# A nanobody against the loops of a RidA family protein

The nanobody covered a surface of its target, a RidA family protein, made mostly of loops with a little helix alongside. Acidic side chains, hydrophobic patches and exposed backbone all lay within it.

Target sequence: MSDANSWPFSLVRRAGGLVFLSGEVPVADDGSIPEGITAQTDLVFKLISETLAGEGLSLDDVVSCMVHLADKADFADYNAAYRKHFKDPLPVRTTVQAQMIADVKLEVTVVAAARA

Starting nanobody: QLQLVESGGGLVQAGGSLRLSCTASGSTYWMGWFRQGPGKEREFVASIDLLQGRIYYADSVKGRFTISRDNAKNTLYLQMNSLKSEDTAVYYCAARDLSSTGGEYGHWGKGTRVTVSS

The two are predicted to dock like this:
Amino acid sequence: MSDANSWPFSLVRRAGGLVFLSGEVPVADDGSIPEGITAQTDLVFKLISETLAGEGLSLDDVVSCMVHLADKADFADYNAAYRKHFKDPLPVRTTVQAQMIADVKLEVTVVAAARA
Amino acid sequence: QLQLVESGGGLVQAGGSLRLSCTASGSTYWMGWFRQGPGKEREFVASIDLLQGRIYYADSVKGRFTISRDNAKNTLYLQMNSLKSEDTAVYYCAARDLSSTGGEYGHWGKGTRVTVSS
């Protein structure tokens, strides 16, 4: 039995045929943060994929990505890593520059469509 | 600088239980437990990610150990049940706060010894 801790937010919320995920950062289970934007992008989508799998979904079900990127200079490498995770039809996407609370290069918030 | 103080270690019989505590001197966004057994490298045990609200366990402790946190006291707990001789180790608390960078944990406690006897 895992210990339930009280947070003022949900990891996942279902509403209106959509599945909303909290923002994800590339912090591994042991607290480590991989070096560089490519590895961090890949870890973020691995973690998102694990959360979606708990809902019976996959990255193929993602319809929207909000991306906070710490350094504009990382955009090209971030974008190259990002494209590996999605197929047509692609999610809509917003990418903006922002400093995250954790010392990470990006944070990604997704919305997925629930399967019928 | 963030300080971490562990307590609760001791000698316990196999099959028994112990609860470890780690009090942090300030706010953290990630806390975890590591351990180092005799002649072994330090290994991950369990963690709590306060930004995502996620809890992780090493496979070797799943179902036996429970990590939790008291936010008001800045205290991390590890409830260790069904202890085995293989759980004998020095247990270390680790944390990330706003001063932590990249791939480093910024802060470690001195450790608390757990000995499981048969």

Every structure was predicted, and every verdict on binding was computed from those models rather than measured. Residues are numbered sequentially along each chain, without an antibody numbering scheme. Each round made substitutions in the best design so far, called the reference, and was judged against it.

## Around the target's acidic loop

Round 1 made W30N in the binder's first complementarity-determining region (CDR1), and it was expected to hurt. Trp30 had rested against target Asp30 and Gly31, whereas asparagine found no lasting partner. Binder Ser47 also lost its hydrogen bond to the backbone of target Asp29. A broad ring can lie close against glycine, so tryptophan probably helped seat this loop. It was retained.

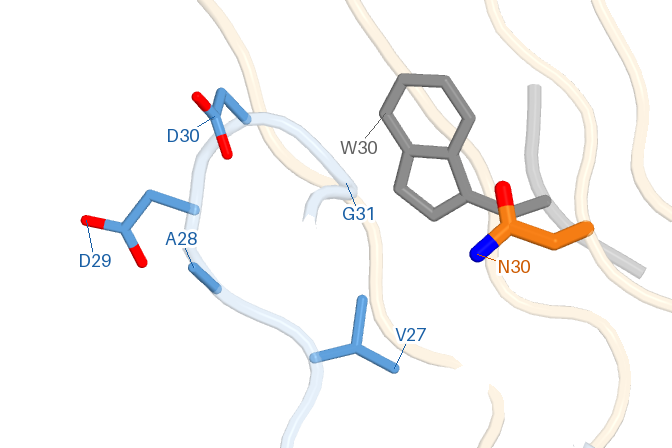
W30N beside target Val27 through Gly31, with the old side chain in gray, the new one in orange and target residues in blue. The close-ups each come from a single predicted structure, whose polar contacts are dashed; the text counts only contacts that most of the models share.

Round 2 paired S100Q with G103I in CDR3, and predicted binding held level. Glutamine, like serine, only grazed target Asp103. Isoleucine settled against target Ile33 and Glu35, where glycine had just brushed Ile33. The added contact brought no evident benefit, and neither substitution was kept.

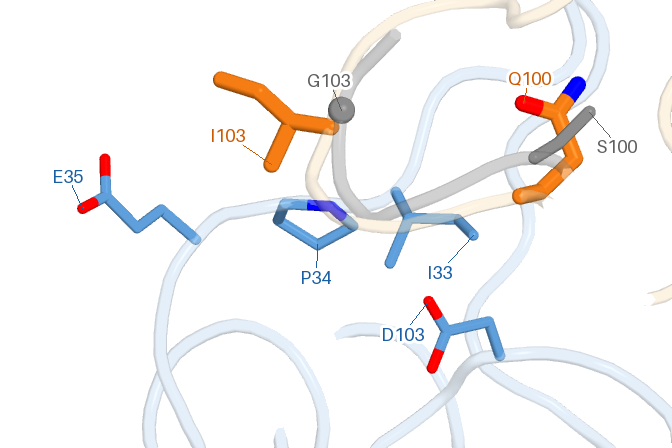
S100Q and G103I with target Ile33, Pro34, Glu35 and Asp103.

In round 3, Y56A, just past CDR2, was expected to help. Alanine still touched target Asp29, as tyrosine had. Elsewhere, binder Arg54 reached target Leu47, while binder Tyr105 gained a hydrogen bond to target Asp30 and contact with target Ser32. Removing the bulky ring may have let the surfaces settle together. This design became the reference.

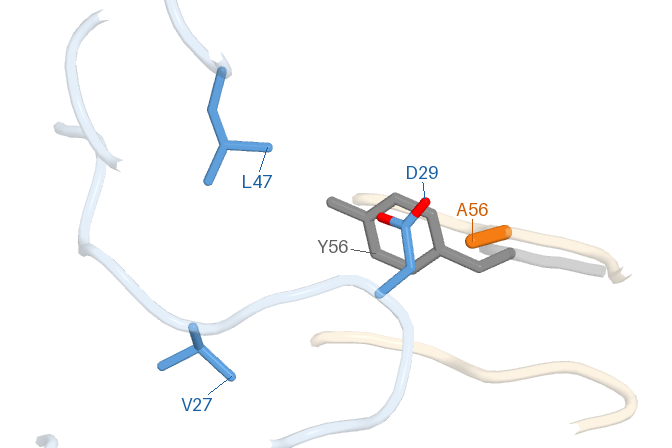
Y56A with target Val27, Asp29 and Leu47.

## CDR2, target Glu24 and the target's N-terminal stretch

Round 4 tried I55M, with no appreciable change predicted. Ile55 had leaned on target Trp7, but methionine only skimmed target Asn5, and the contacts gained in round 3 disappeared. Those contacts alone therefore seemed insufficient to explain the earlier improvement. Isoleucine stayed.

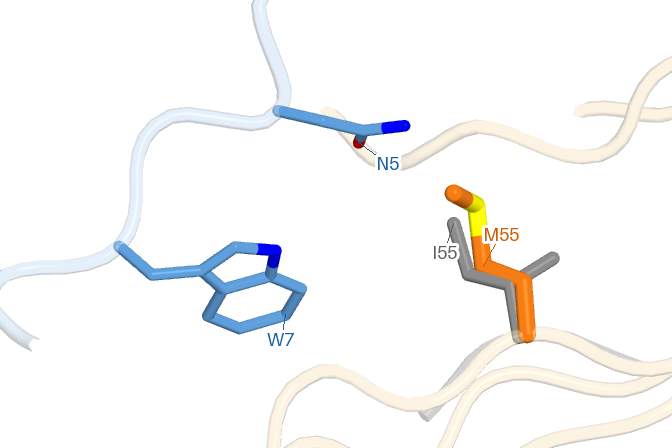
I55M with target Asn5 and Trp7.

Round 5 combined Y29K in CDR1 with R54H in CDR2, a pairing expected to hurt. Tyr29 had lain against target Ala102, whereas lysine made only glancing contact there. Arg54 had formed a salt bridge with target Glu24, touched target Leu47 and hydrogen-bonded to target Thr51. Histidine, shorter and usually neutral, kept only Glu24, through packing and a hydrogen bond. Losing the charge pair was a plausible cost, but the substitutions were not separated, and both were dropped.

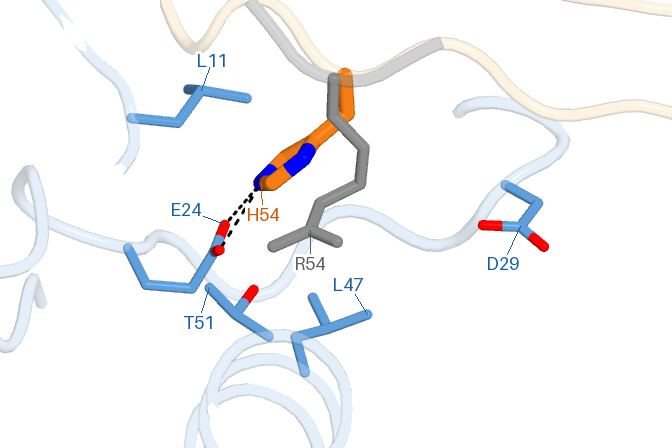
R54H with target Leu11, Glu24, Asp29, Leu47 and Thr51.

Q52H, in round 6, was expected to make little difference. Histidine preserved glutamine's contact with target Val25 and added a hydrogen bond to target Glu107. A new hydrogen bond replaces bonds to water, which may explain the lack of gain. The reference stood.

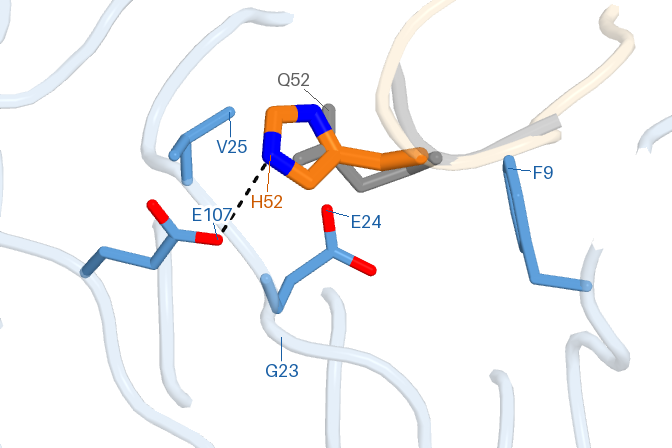
Q52H with target Phe9, Gly23, Glu24, Val25 and Glu107.

Round 7 introduced D49N and R54K in CDR2, and together they were expected to help. Binder position 49 remained peripheral, brushing target Val27 instead of Trp7. Lysine kept the salt bridge to target Glu24 and met target Leu11 in place of Leu47 and Thr51. Binder Trp30 gained a hydrogen bond to the backbone of target Asp29, although some CDR3 contacts lapsed. Removing a negative charge near an acidic surface may have contributed, but neither substitution could be credited alone. Both were carried forward.

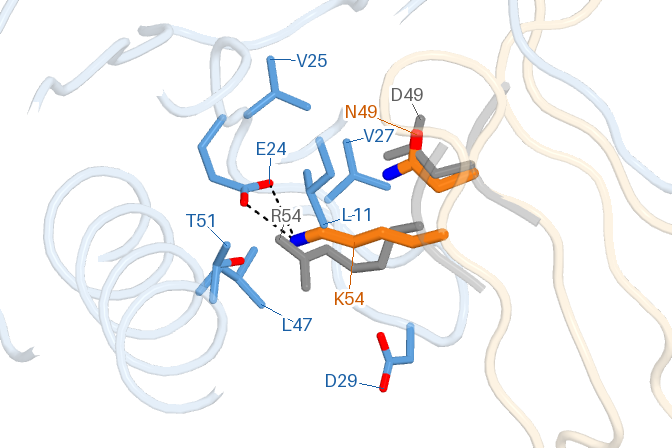
D49N and R54K with target Leu11, Glu24, Val27, Leu47 and Thr51.

Round 8's I48V came out about even in the prediction. Valine, one carbon smaller, still sat against target Trp7, suggesting that either branched hydrophobic side chain suited that ring. Some CDR3 contacts returned, but the reference kept Ile48.

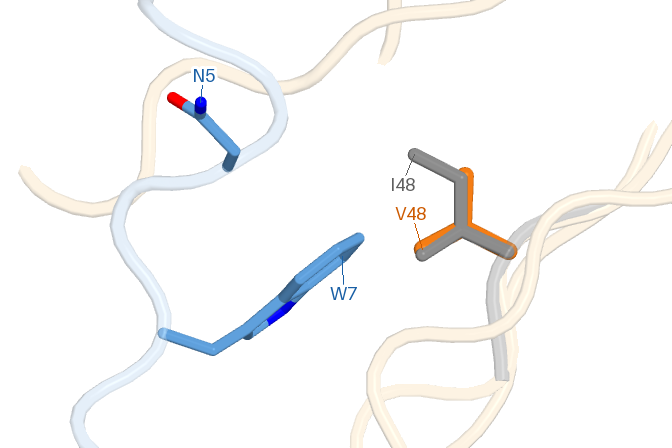
I48V with target Asn5 and Trp7.

## CDR3 along target Gly31 to Glu35

Round 9 placed Y105P near the end of CDR3, where it was expected to help. Tyrosine had touched target Asp30 and Gly31 and hydrogen-bonded to the Asp30 backbone. Proline kept only the Gly31 contact, but binder Gly103 now formed a backbone-to-backbone hydrogen bond with target Ile33, while binder Ile67 lost its backbone bond to target Asn5. Proline restricts the chain and may have held CDR3 in a shape suited to the new pairing. Pro105 joined the reference.

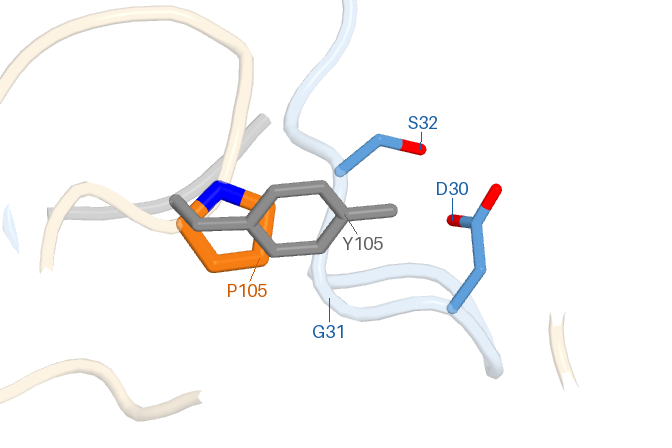
Y105P with target Asp30, Gly31 and Ser32.

E104Q, in round 10, was expected neither to help nor to hurt. Glutamate had no persistent partner, and glutamine scarcely reached target Ser32. Removing a negative charge apparently mattered little at this fringe position, so Glu104 remained.

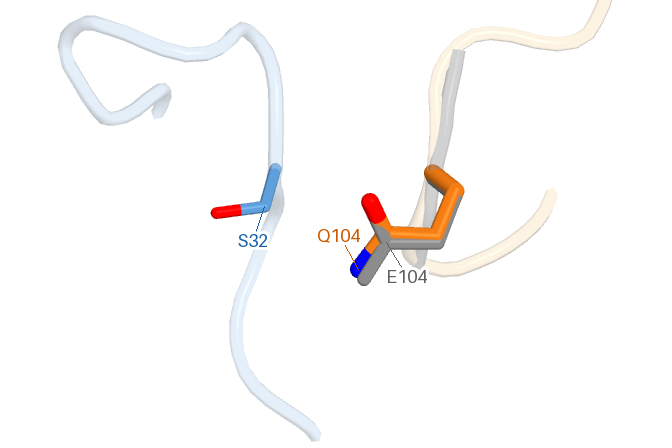
E104Q with target Ser32.

Round 11 made G103L and left predicted binding much as it was. The backbone bond to target Ile33 survived, and leucine added contact with target Glu35. Binder Thr101 met target Asp103, while binder Leu98 left target Ile101. As in round 2, a larger side chain fitted here without evident reward, and glycine was kept.

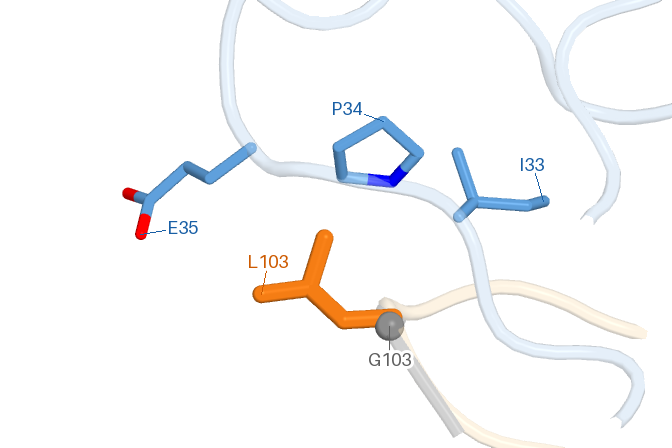
G103L with target Ile33, Pro34 and Glu35.

## The patch at target Ile101 and Ala102

In round 12, the CDR2 substitution L51I was expected to hurt. Leucine had nestled against target Ile101, whereas isoleucine met target Ala102 instead. The two are equal in size, but isoleucine branches nearer the backbone, so shape probably mattered more than hydrophobicity alone. Leu51 stayed.

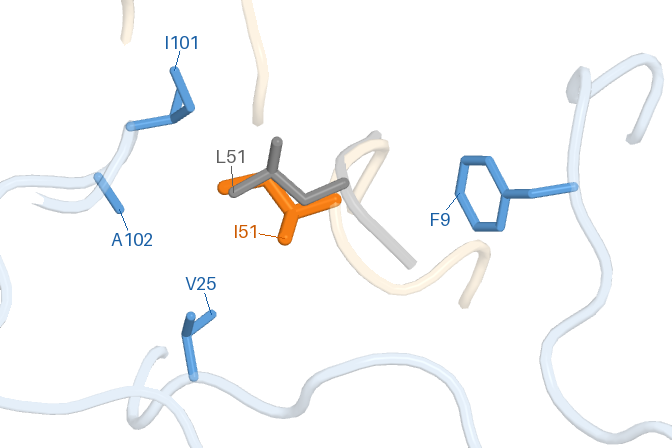
L51I with target Phe9, Val25, Ile101 and Ala102.

Round 13 tested L98P in CDR3, with an essentially neutral prediction. Leucine's contact with target Ile101 dwindled to a light touch with proline. The patch thus seemed to depend less on binder Leu98 than on binder Leu51. The reference was unchanged.

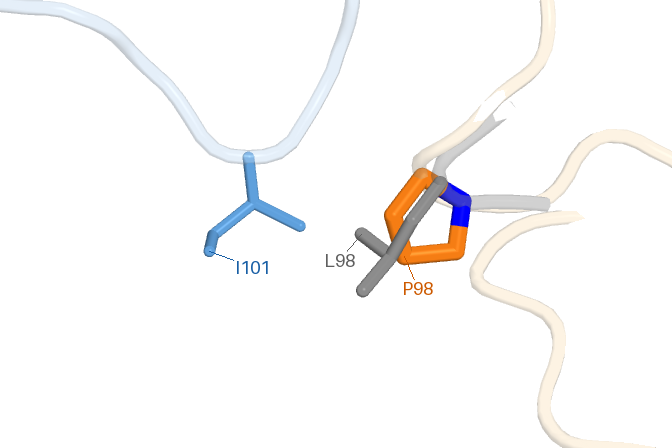
L98P with target Ile101.

## From target Ile33 across to Glu24

Round 14 brought R96G and E104I together in CDR3, and they were expected to hurt badly. Arg96 had hydrogen-bonded to the backbone of target Gly31 and lain along target Ile33, and glycine did neither. Isoleucine, replacing an unengaged glutamate, merely grazed target Ser32. The contacts pointed toward the missing arginine, though this pair could not establish that. Both were discarded.

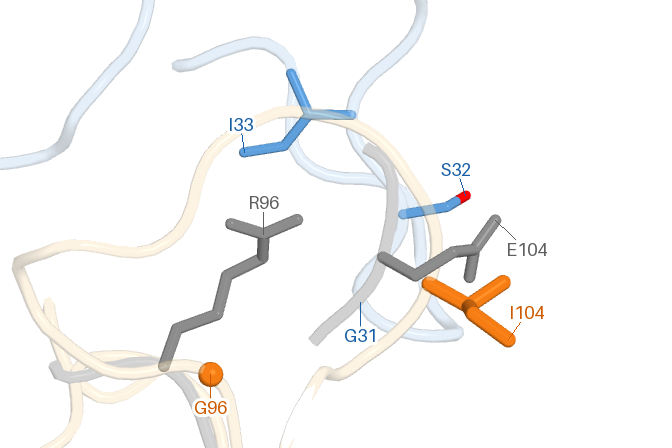
R96G and E104I with target Gly31, Ser32 and Ile33.

Round 15 made K54R in CDR2, and no real shift was expected. Arginine kept the salt bridge to target Glu24 and exchanged target Leu11 for Leu47 and a hydrogen bond to Thr51. Either long, positive side chain appeared adequate. This hinted that D49N had mattered in round 7, although the design had since changed. Lysine remained.

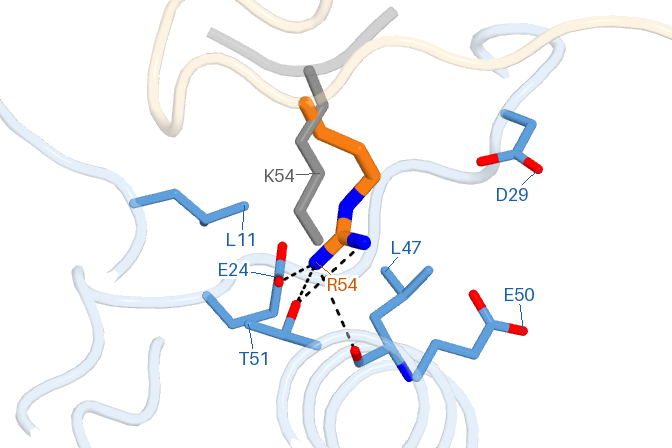
K54R with target Leu11, Glu24, Leu47, Glu50 and Thr51.

R96L, made alone in round 16, was expected to hurt. Leucine touched target Gly31 but could not reproduce arginine's hydrogen bond to its backbone, and the contact with target Ile33 vanished. This isolated a role for Arg96, probably its long reach combined with a hydrogen-bonding tip, and it was retained.

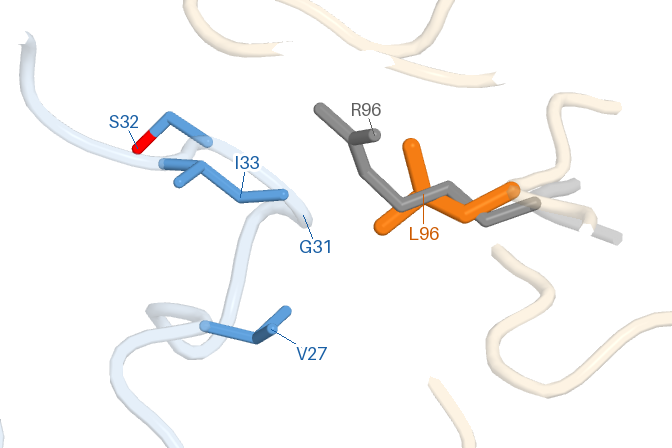
R96L with target Val27, Gly31, Ser32 and Ile33.

Round 17 put W30V in CDR1, a substitution expected to hurt. Tryptophan had covered target Asp30 and Gly31 and bonded to the backbone of target Asp29. Valine hardly reached target Val27 and Gly31, and a new contact between binder Gln52 and target Val25 did not compensate. With both polar and hydrophobic smaller replacements disfavored, the large ring seemed to be what counted. Trp30 stayed.

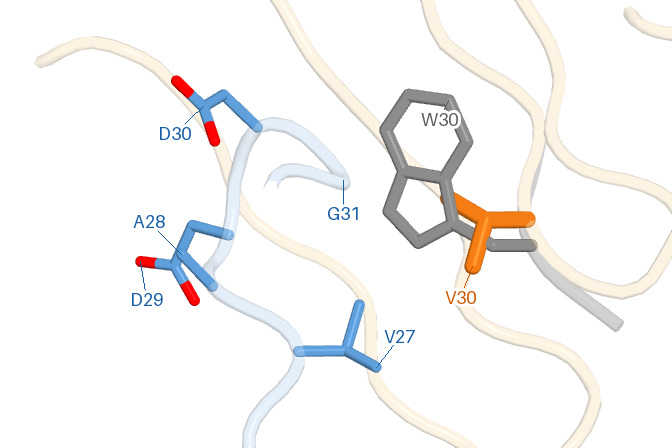
W30V with target Val27 through Gly31.

In round 18, Q52N in CDR2 was expected to help. Asparagine kept glutamine's hydrogen bond to the backbone of target Gly23, bonded to target Glu24 and touched target Leu11. Binder Lys54 moved its salt bridge from target Glu24 to Glu50 and met target Leu47, while binder Asn71 reached target Trp7. Binder Trp30 lost its hydrogen bond, and binder Leu98 its contact with target Ile101. The shorter amide may have fitted Glu24 well enough to free the lysine for another partner. Asn52 was adopted.

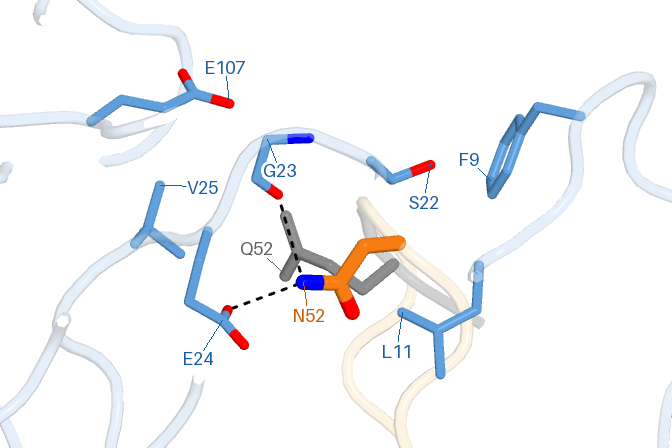
Q52N with target Leu11, Gly23, Glu24 and neighboring residues.

## The whole interface

The best design came from round 18 and carried D49N, Q52N, R54K, Y56A and Y105P. It was predicted to bind far better than the starting nanobody, and its interface was modelled with confidence.

Final nanobody: QLQLVESGGGLVQAGGSLRLSCTASGSTYWMGWFRQGPGKEREFVASINLLNGKIAYADSVKGRFTISRDNAKNTLYLQMNSLKSEDTAVYYCAARDLSSTGGEPGHWGKGTRVTVSS

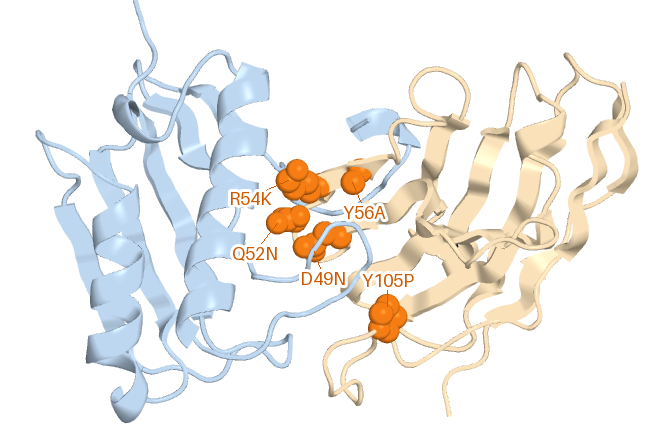
The final complex, with the target in pale blue, the binder in pale orange and side chains that differ from the start as orange spheres.

Along the target's acidic loop, the predictions favored a broad aromatic ring at binder position 30 and an arginine at 96 that reached the target backbone. They preferred alanine at binder position 56 and proline at 105 to the original tyrosines. In CDR2 they favored Leu51 against target Ile101, a short amide at 52 beside target Gly23 and Glu24, and a long positive side chain at 54, possibly aided by a neutral residue at 49.

The predictions argued against shrinking binder Trp30 or Arg96, moving the branch of Leu51, or combining Y29K with R54H. Binder positions 48, 55, 98, 100 and 103 tolerated the substitutions tried, as 104 tolerated glutamine, but added contact at these sites brought no expected gain.